Designing an antibody Fv against the toxin HicA

HicA is the toxin of a bacterial toxin-antitoxin pair. The sequence used here, which may be a single domain of the protein, is: MSQPIFQQLQHGQELSFNEVQRLIGQLGFRQVSLSRLHFIYAHDKVRELLSLQNADGKVKSWQLRQILYLVQKYQLEEV

The site spans strands bearing H38, I40, S51 and Q53, loops that include V32 to L37, R47 to L49 and K60, and a helical face presenting W62, R65, Q66 and Y69.

The binder is an antibody Fv, numbered sequentially along each chain, and it starts as: VH: EVQLVESGGGLVQPGGSLRLSCAASGYDIEFYAIHWVRQAPGKGLEWVARVDPGEDSTSYNQKFKGRFTLSVDNSKNTAYLQMNSLRAEDTAVYYCARFILDWWGQGTLVTVSS VL: DIQMTQSPSSLSASVGDRVTITCRSSQSITSSSSGNLLHWYQQKPGKAPKLLIYTTSHLGSGVPSRFSGSGSGTDFTLTISSLQPEDFATYFCSQQNDLSATFGQGTKVEIK

Predicted complex (target, then binder):
């Protein structure tokens, strides 16, 4: 079953970098990096780390695929 | 469990070529960047190259001047490092590592000697 | 290119000692527009490096809490609050950005 946040992320190429950051934050990802341009996120239920790069206001397509993979693998829900 | 296993190392003469493999299991390499890092005997760590998933975007340490080429075969869940025009100073253990270098293989030894 | 310089290059210590290792970057890590990240690795003889601390201060998976990291700008520190027998190893700092990674020369921690 898809949740609304997962459905929005499936169309993540249409979202800004800031919108993607907000959505993964609503899923419980927390930024752990100090840098404002190389974002590392951790999640209490997720073994893996997540990396995002702000590519001219967008998230790179492979990083969007990584997000979707982790959301499905761990069945993440809005917190 | 995530595993990265390097292979293809060995003894090669100066000027020769060698192709290293990094076979991944426990995850799909199409979702994470893959790096190569090397360590000469008794020395520190030296980054060699990175490839981002699903892109032809590769970054190389400029030191190697186009002699090394990194590639990925997603159907085999394997990354490769093609090394050409090898020199004695390329003698090292070569590691593959995932993502932010959070998981490393065991390494494969390359010896370049007459 | 950002160069990483560690000190000391080696040290001898006893079980239970507090150990501090420093890493200095040639350019600011935290004020860089390139978004550089600072990590620490442990390596034992004949083994691959293992992630210890990522993004300056966060423990890697399964890493004991006696390890801690801190720093900003150009100066970063790895601390082992009470050295254990399994901590005798070589420690590397590194920086990573979108283009490359570089490592410090390493600090060997030996049993006294």
């Amino acid at each position: 079953m898809s949740q609304p946040i997962f459905q929005q992320l499936q169309h993540g190429q249409e979202l800004s970098f800031n919108e993607v950051q907000r959505l993964i934050g609503q899923l419980g990802f927390r930024q752990v990096s100090l840098s404002r341009l190389h974002f590392i996120y951790a999640h209490d239920k997720v073994r893996e780390l997540l990396s995002l790069q702000n590519a001219d206001g967008k998230v790179k397509s492979w990083q969007l695929r990584q997000i979707l993979y982790l959301v499905q693998k761990y069945q993440l829900e809005e917190v | 469990e995530v595993q990265l296993v390097e292979s293809g190392g060995g003894l090669v003469q100066p000027g020769g070529s060698l192709r290293l493999s990094c076979a991944a299991s426990g995850y799909d390499i199409e979702f994470y960047a893959i790096h190569w890092v090397r360590q000469a005997p008794g020395k520190g760590l030296e980054w060699v190259a990175r490839v981002d998933p699903g892109e032809d975007s590769t970054s190389y340490n400029q030191k190697f001047k186009g002699r090394f080429t990194l590639s990925v075969d997603n159907s085999k869940n394997t990354a490769y490092l093609q090394m050409n025009s090898l020199r004695a100073e390329d003698t090292a253990v070569y590691y593959c590592a995932r993502f932010i270098l959070d998981w490393w293989g065991q390494g494969t030894l390359v010896t370049v000697s007459s | 290119d950002i160069q990483m310089t560690q000190s000391p290059s080696s040290l001898s210590a006893s079980v239970g000692d507090r150990v501090t290792i420093t890493c200095r970057s040639s350019q600011s890590i935290t004020s860089s527009s390139s978004g550089n990240l600072l990590h620490w690795y442990q390596q034992k003889p004949g083994k691959a490096p293992k992630l210890l601390i990522y993004t300056t201060s966060h423990l890697g998976s399964g890493v004991p809490s006696r390890f801690s990291g801190s720093g900003s700008g150009t100066d970063f520190t790895l601390t082992i609050s009470s050295l254990q027998p399994e901590d005798f190893a070589t420690y590397f700092c590194s920086q990573q950005n979108d283009l490359s990674a570089t490592f410090g020369q390493g600090t060997k921690v030996e049993i006294k």

Initially, heavy-chain CDR-H1 and CDR-H2 face the target's helical side, CDR-H3 covers target L49, and the light chain meets target V32, S33, H38 and I40. All structures and outcomes here are a model's predictions, plausible but untested by experiment.

Round 1 makes the light-chain mutation S33E, and the ranking is essentially unchanged. The serine only grazes target L37, while the glutamate variant forms a backbone hydrogen bond to target S35, a contact that does not use the new charge. The starting design remains the running best.

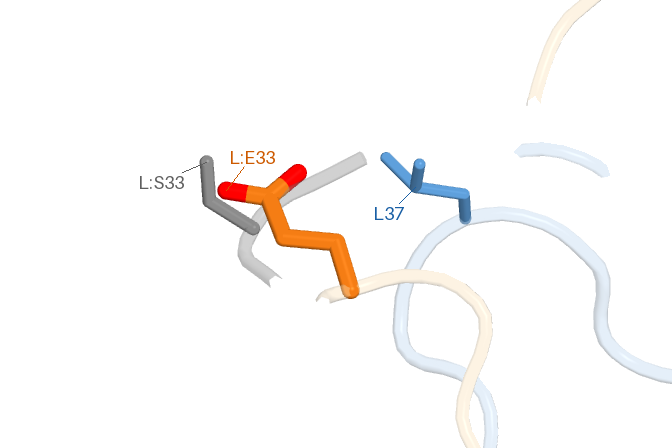
Light-chain S33E beside target L37, with the old side chain in gray, the new one in orange and the target in blue. The close-ups each come from a single predicted structure, whose polar contacts are dashed; the text follows the consensus of the predictions, so the two can differ.

Round 2 combines heavy-chain D52Q with light-chain I29L and D98Y, and it ranks better. In CDR-L3, the aspartate hardly reaches target H38 and Q53, whereas the tyrosine rests against both and hydrogen-bonds to the backbone of target L52. Heavy-chain Q52 stays against target W62 but gives up the salt bridge to target K60, and light-chain position 29 has no lasting contact either way. Elsewhere, heavy-chain E30 gains a salt bridge to target R65, and light-chain S34 a backbone hydrogen bond to target S35. The added ring is a plausible source of the gain, though it is not tested alone. All three mutations carry forward.

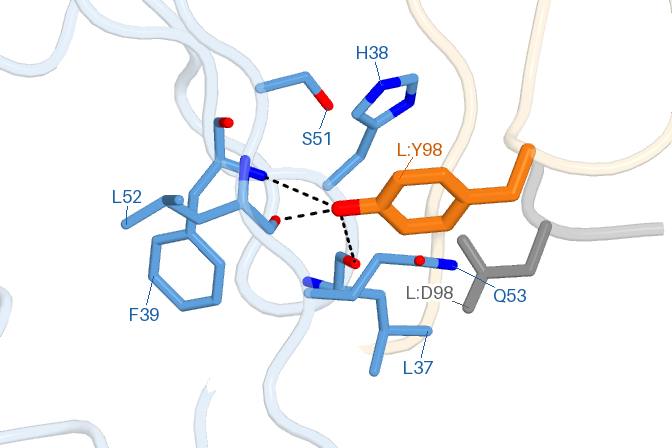
Light-chain D98Y with target H38, L52 and Q53.

Round 3 introduces heavy-chain Y32D alongside two reversions, heavy-chain Q52D and light-chain Y98D. It comes out far behind in the prediction, and the model cannot place the Fv reliably. In the running best, heavy-chain Y32 lies against target E48 and Q66, hydrogen-bonding to Q66 and the L49 backbone. Since the reversions only restore starting residues, suspicion falls on Y32D, which trades that ring for a negative charge near target E48. The mutations are discarded.

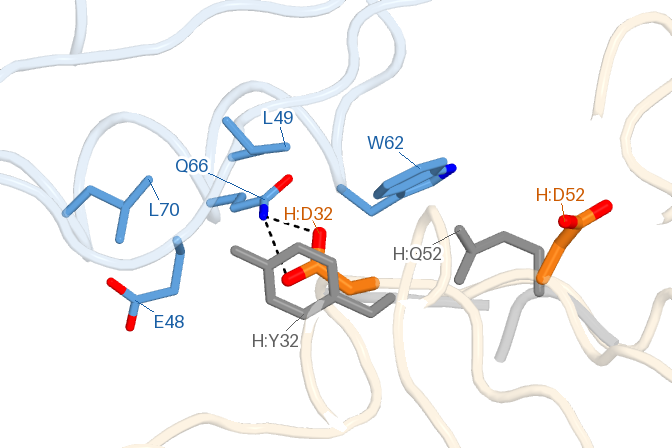
Heavy-chain Y32D and Q52D with target E48, L49, W62 and Q66.

In round 4, heavy-chain E30H joins light-chain S33Y, G35S and L37N, and the predicted effect is strongly negative. Light-chain N37 loses the leucine's packing against target H38 and I40, and light-chain S35 loses the glycine's backbone hydrogen bond to H38. Heavy-chain F99 also leaves target I40, while heavy-chain H30 offers target R65 a hydrogen bond in place of a salt bridge. Light-chain Y33 stays peripheral, and a new contact between light-chain S32 and target R36 does not compensate. A looser hold on the strands may explain much of the drop. The running best stands.

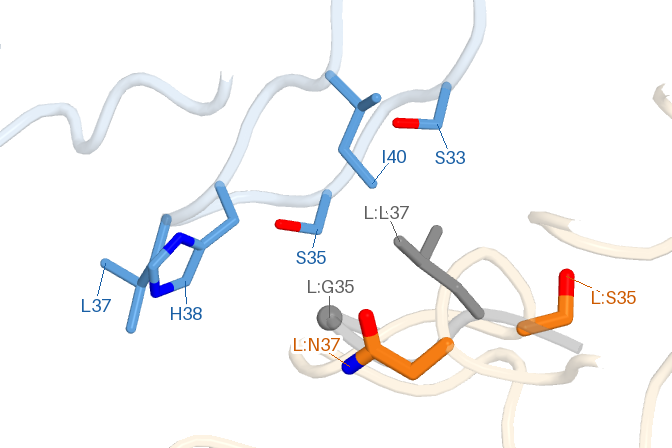
Light-chain L37N and G35S with target S35, H38 and I40.

Round 5 tries heavy-chain F31H with light-chain S33L and N97H, a set predicted to impair binding and not kept. The phenylalanine spans target R65, Q66 and Y69; the more polar histidine retains Q66 and Y69 but loses R65. Hydrogen bonds from heavy-chain Y32 to target Q66 and from light-chain H58 to the target V32 backbone also disappear. Both mutated light-chain positions remain marginal contacts, which points tentatively to F31H.

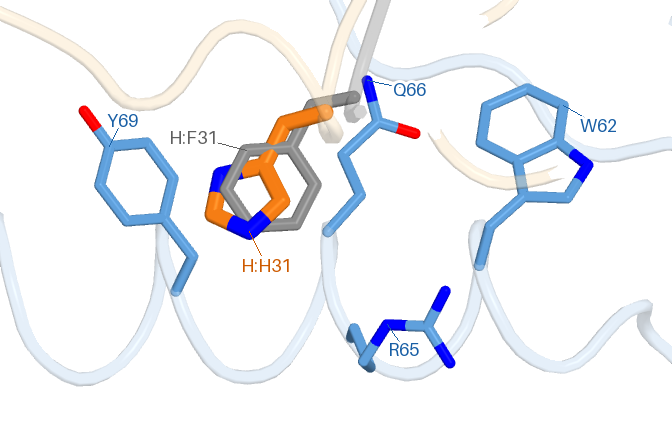
Heavy-chain F31H with target R65, Q66 and Y69.

Round 6, heavy-chain Y32I with light-chain G35Q and N97T, ranks far worse and is dropped. No dependable arrangement of the complex emerges, so there are no new contacts to read. Light-chain N97 only skims target H38, but heavy-chain Y32 and light-chain G35 both hydrogen-bond to the target in the running best, and either replacement could be responsible.

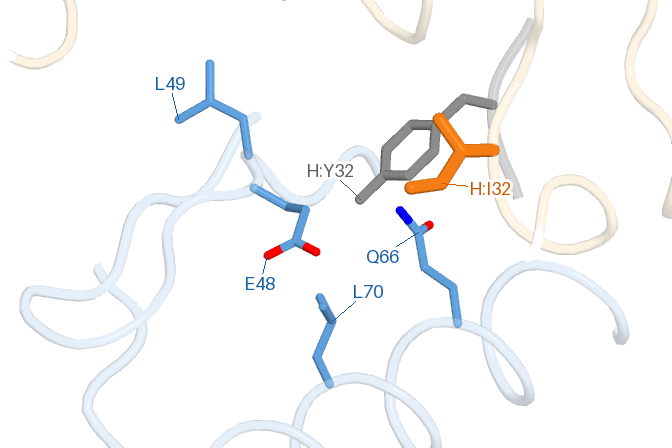
Heavy-chain Y32I with target E48, L49, Q66 and L70.

Light-chain T55L, in round 7, is predicted to be tolerated, with no clear gain. The threonine sits against target S33, while the leucine turns to the hydrophobic target residues V32 and L49. Heavy-chain E30 gains contact with target W62, heavy-chain R98 a salt bridge to target E48, and light-chain S61 contact with target R47. In exchange, heavy-chain F99 loses target L49, and light-chain S34 and L37 lose target S35 and H38 respectively. The changes appear to cancel, and the threonine stays.

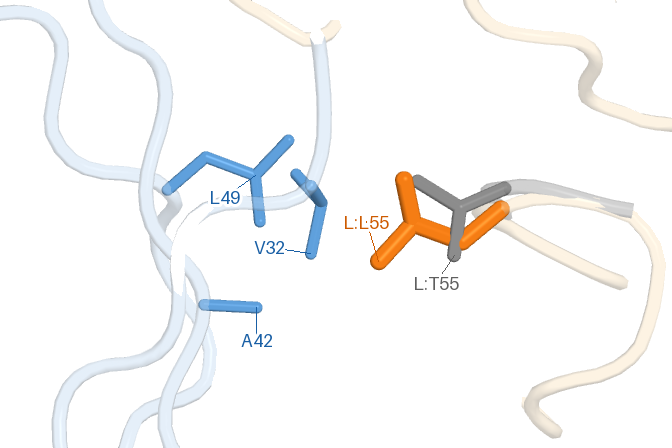
Light-chain T55L with target V32, A42 and L49, the old binder laid onto the new pose.

Round 8 brings together heavy-chain Y32H and F99W and light-chain T55Q, and is predicted to be severely damaging. The model finds no trustworthy placement for this variant. In the running best, heavy-chain F99 fits against target I40, L49 and S51, where tryptophan may be too bulky, and histidine may fall short of the hydrogen bonds made by heavy-chain Y32. Neither effect can be separated from that of T55Q, and none of the three is kept.

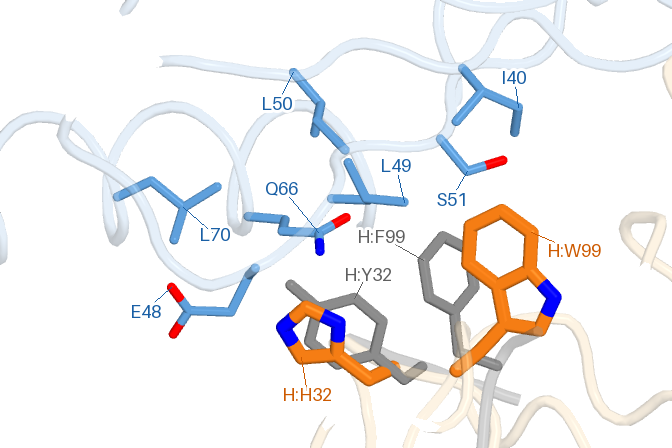
Heavy-chain Y32H and F99W with target I40, L49, S51 and Q66.

Round 9 tests light-chain Y98F, which comes out about level with the running best. Phenylalanine keeps the packing against target H38 and Q53 but cannot hydrogen-bond to the target L52 backbone. This suggests that the ring matters more here than the hydroxyl. The tyrosine is retained.

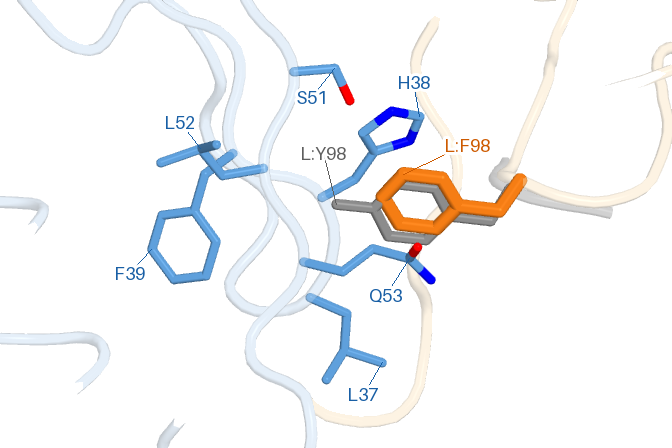
Light-chain Y98F with target H38, L52 and Q53.

With heavy-chain F31W and light-chain L37A and Y54W, round 10 ranks far worse. Heavy-chain W31 still meets target Q66 and Y69 but loses R65 and the backbone hydrogen bond to Q66. Light-chain A37 seems too short to reach target H38 and I40, while light-chain W54 keeps the tyrosine's partners, target V32 and L49. Also lost are the links from heavy-chain Y32 to target E48, heavy-chain E55 to target K60, and light-chain S34 to target S35. F31W and L37A are the likelier causes, and the whole set is rejected.

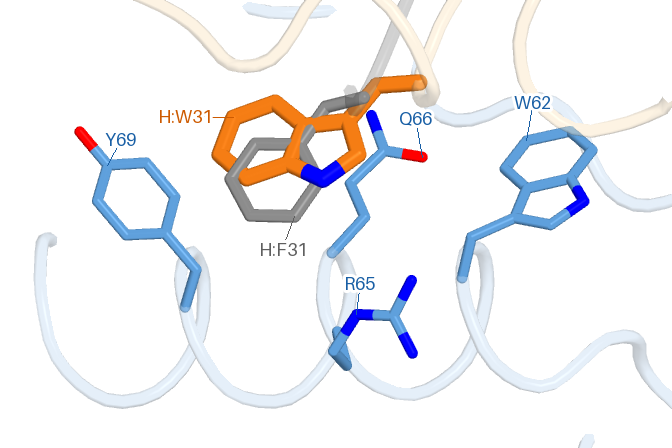
Heavy-chain F31W with target R65, Q66 and Y69.

Round 11 makes heavy-chain F31L alone, and it is predicted to improve binding. Leucine preserves the packing against target R65, Q66 and Y69 and the backbone hydrogen bond to Q66. Heavy-chain W103 now reaches target E48 and light-chain S61 reaches target R47, while heavy-chain Y32 loses its E48 contact and its hydrogen bond to Q66. These exchanges do not clearly explain the gain, although a smaller nonpolar side chain may settle more easily against the helix. F31L joins the running best.

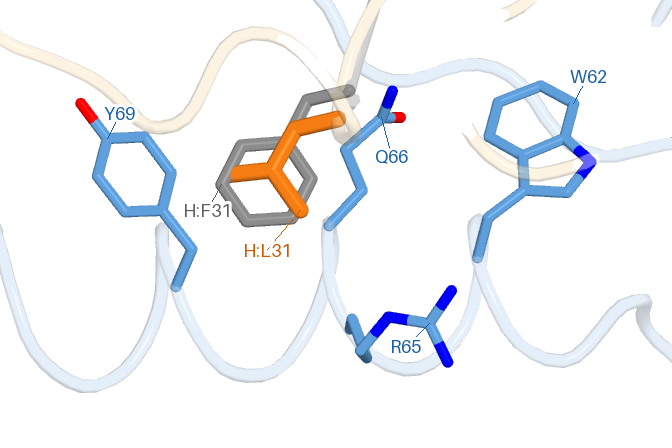
Heavy-chain F31L with target R65, Q66 and Y69.

Round 12 combines heavy-chain D102E with light-chain S33E, S34D and L37Y, and comes out ahead in the prediction. Where the leucine meets target H38 and I40, light-chain Y37 lies across target S33, S35 and I40 and hydrogen-bonds to S33 and the H38 backbone. A ring tipped with a hydroxyl suits this mix of nonpolar and polar groups. The three acidic replacements touch the target faintly at most, so L37Y is the probable, though unisolated, contributor. Heavy-chain E55 adds a hydrogen bond to target W62, while light-chain T55 leaves target S33 and light-chain Y98 loses its bond to target L52. All four mutations carry forward.

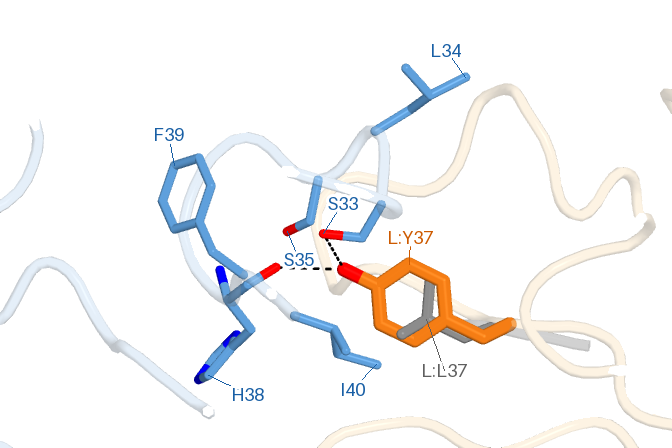
Light-chain L37Y with target S33, S35, H38 and I40.

In round 13, the predicted effect of heavy-chain Y32L is strongly negative. The tyrosine hydrogen-bonds to the target L49 backbone and leans on target Q66; with leucine, the model no longer settles on a binding mode. This single mutation isolates the position and agrees with the earlier aspartate, isoleucine and histidine variants. Tyrosine's combination of ring, reach and hydroxyl appears to be needed, and it stays.

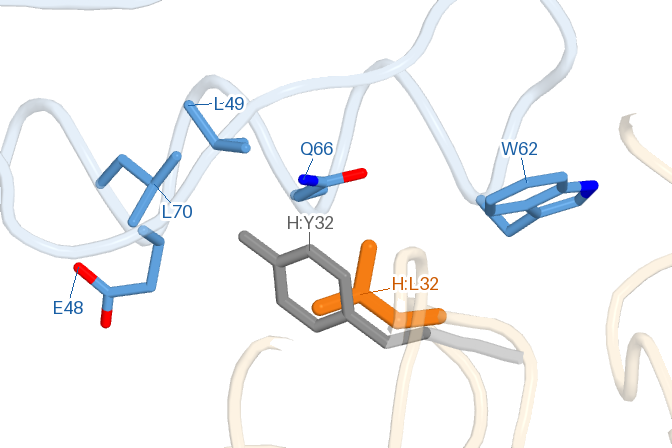
Heavy-chain Y32L with target E48, L49, W62 and Q66.

Round 14, heavy-chain Y27D, ranks worse. The tyrosine only brushes target Y69, whereas the aspartate contacts it, hydrogen-bonds to it and forms a salt bridge with target K73. Heavy-chain R98 also pairs with target E48. However, the aspartate sits near the like charge of E48, and established contacts go: the backbone bond from heavy-chain L31 to target Q66, and the holds of heavy-chain Y32 and F99 on target L49. Gains at the rim apparently do not repay losses at the center, so the mutation is dropped.

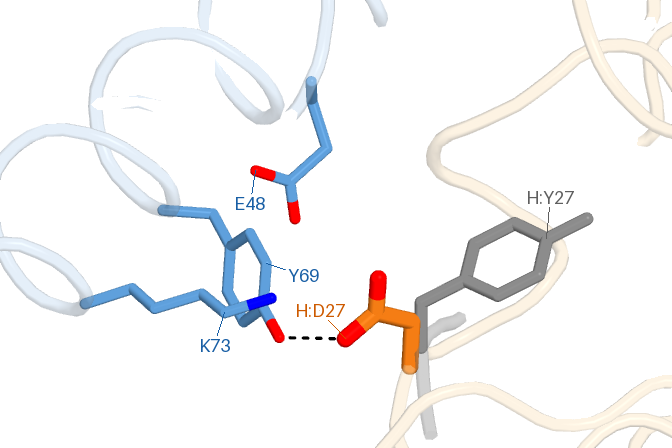
Heavy-chain Y27D with target E48, Y69 and K73.

Round 15 makes heavy-chain Q52Y and F99L with light-chain Y37L and Y54W, and falls far behind in the prediction. The Fv shifts on the target. Heavy-chain L99 keeps none of the phenylalanine's contacts with target I40 and L49 to S51, although heavy-chain Y52 still meets target W62. Light-chain L37 trades the tyrosine's network for target L49, and light-chain W54 moves from target V32 and L49 to K45, V46 and R47. Heavy-chain Y32 loses its bond to the target L49 backbone, and heavy-chain R98 approaches the like charge of target K73. Removing two central rings plausibly lets the binder slide, but no mutation is isolated. The running best is unchanged.

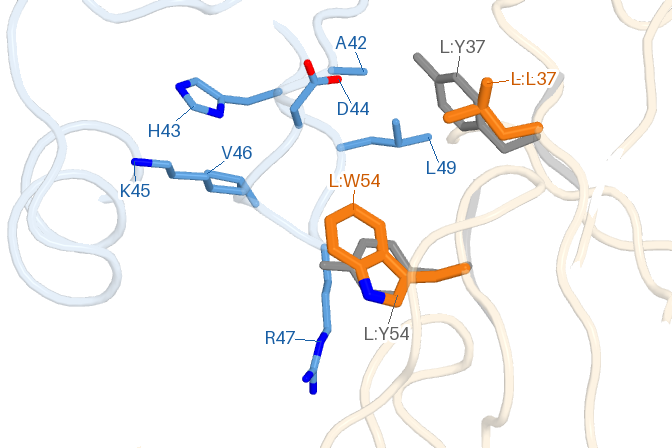
Light-chain Y37L and Y54W with target K45, V46, R47 and L49, the old binder laid onto the new pose.

The best design overall is the one from round 12: VH: EVQLVESGGGLVQPGGSLRLSCAASGYDIELYAIHWVRQAPGKGLEWVARVQPGEDSTSYNQKFKGRFTLSVDNSKNTAYLQMNSLRAEDTAVYYCARFILEWWGQGTLVTVSS VL: DIQMTQSPSSLSASVGDRVTITCRSSQSLTSSEDGNYLHWYQQKPGKAPKLLIYTTSHLGSGVPSRFSGSGSGTDFTLTISSLQPEDFATYFCSQQNYLSATFGQGTKVEIK

It carries heavy-chain F31L, D52Q and D102E and light-chain I29L, S33E, S34D, L37Y and D98Y. It ranks far better than the start, and the model is moderately confident of its interface.

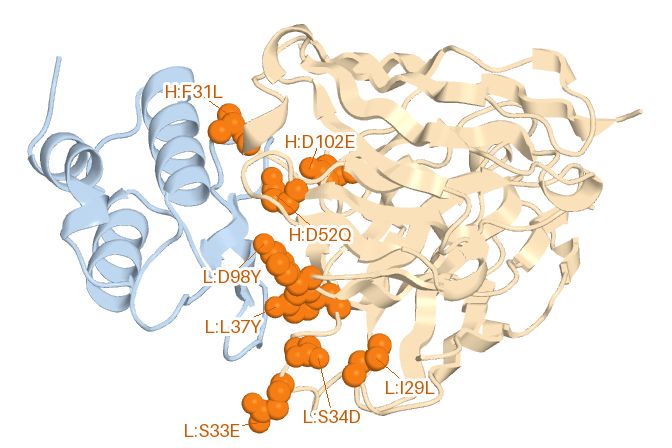
The whole final complex, with the target in pale blue, the binder in pale orange and side chains that differ from the start as orange spheres.

Against HicA, the predictions favor aromatic residues along the strands and adjoining loops: tyrosine at heavy-chain 32 to reach the target L49 backbone, phenylalanine at heavy-chain 99 over target I40 and L49 to S51, tyrosine at light-chain 37 between target S33 and I40, and either ring at light-chain 98 against target H38 and Q53. Of these, the evidence for heavy-chain Y32 is the most direct. On the helix they favor leucine at heavy-chain 31, with heavy-chain E30 and E55 pairing with target R65 and K60 nearby. Light-chain 33 and 55 allow some variation. The predictions disfavor replacing heavy-chain Y32 or placing aspartate at heavy-chain 27, near target E48. With less certainty, since these mutations come only in combinations, they also disfavor histidine or tryptophan at heavy-chain 31, small side chains at light-chain 37, and replacing heavy-chain F99 or light-chain G35.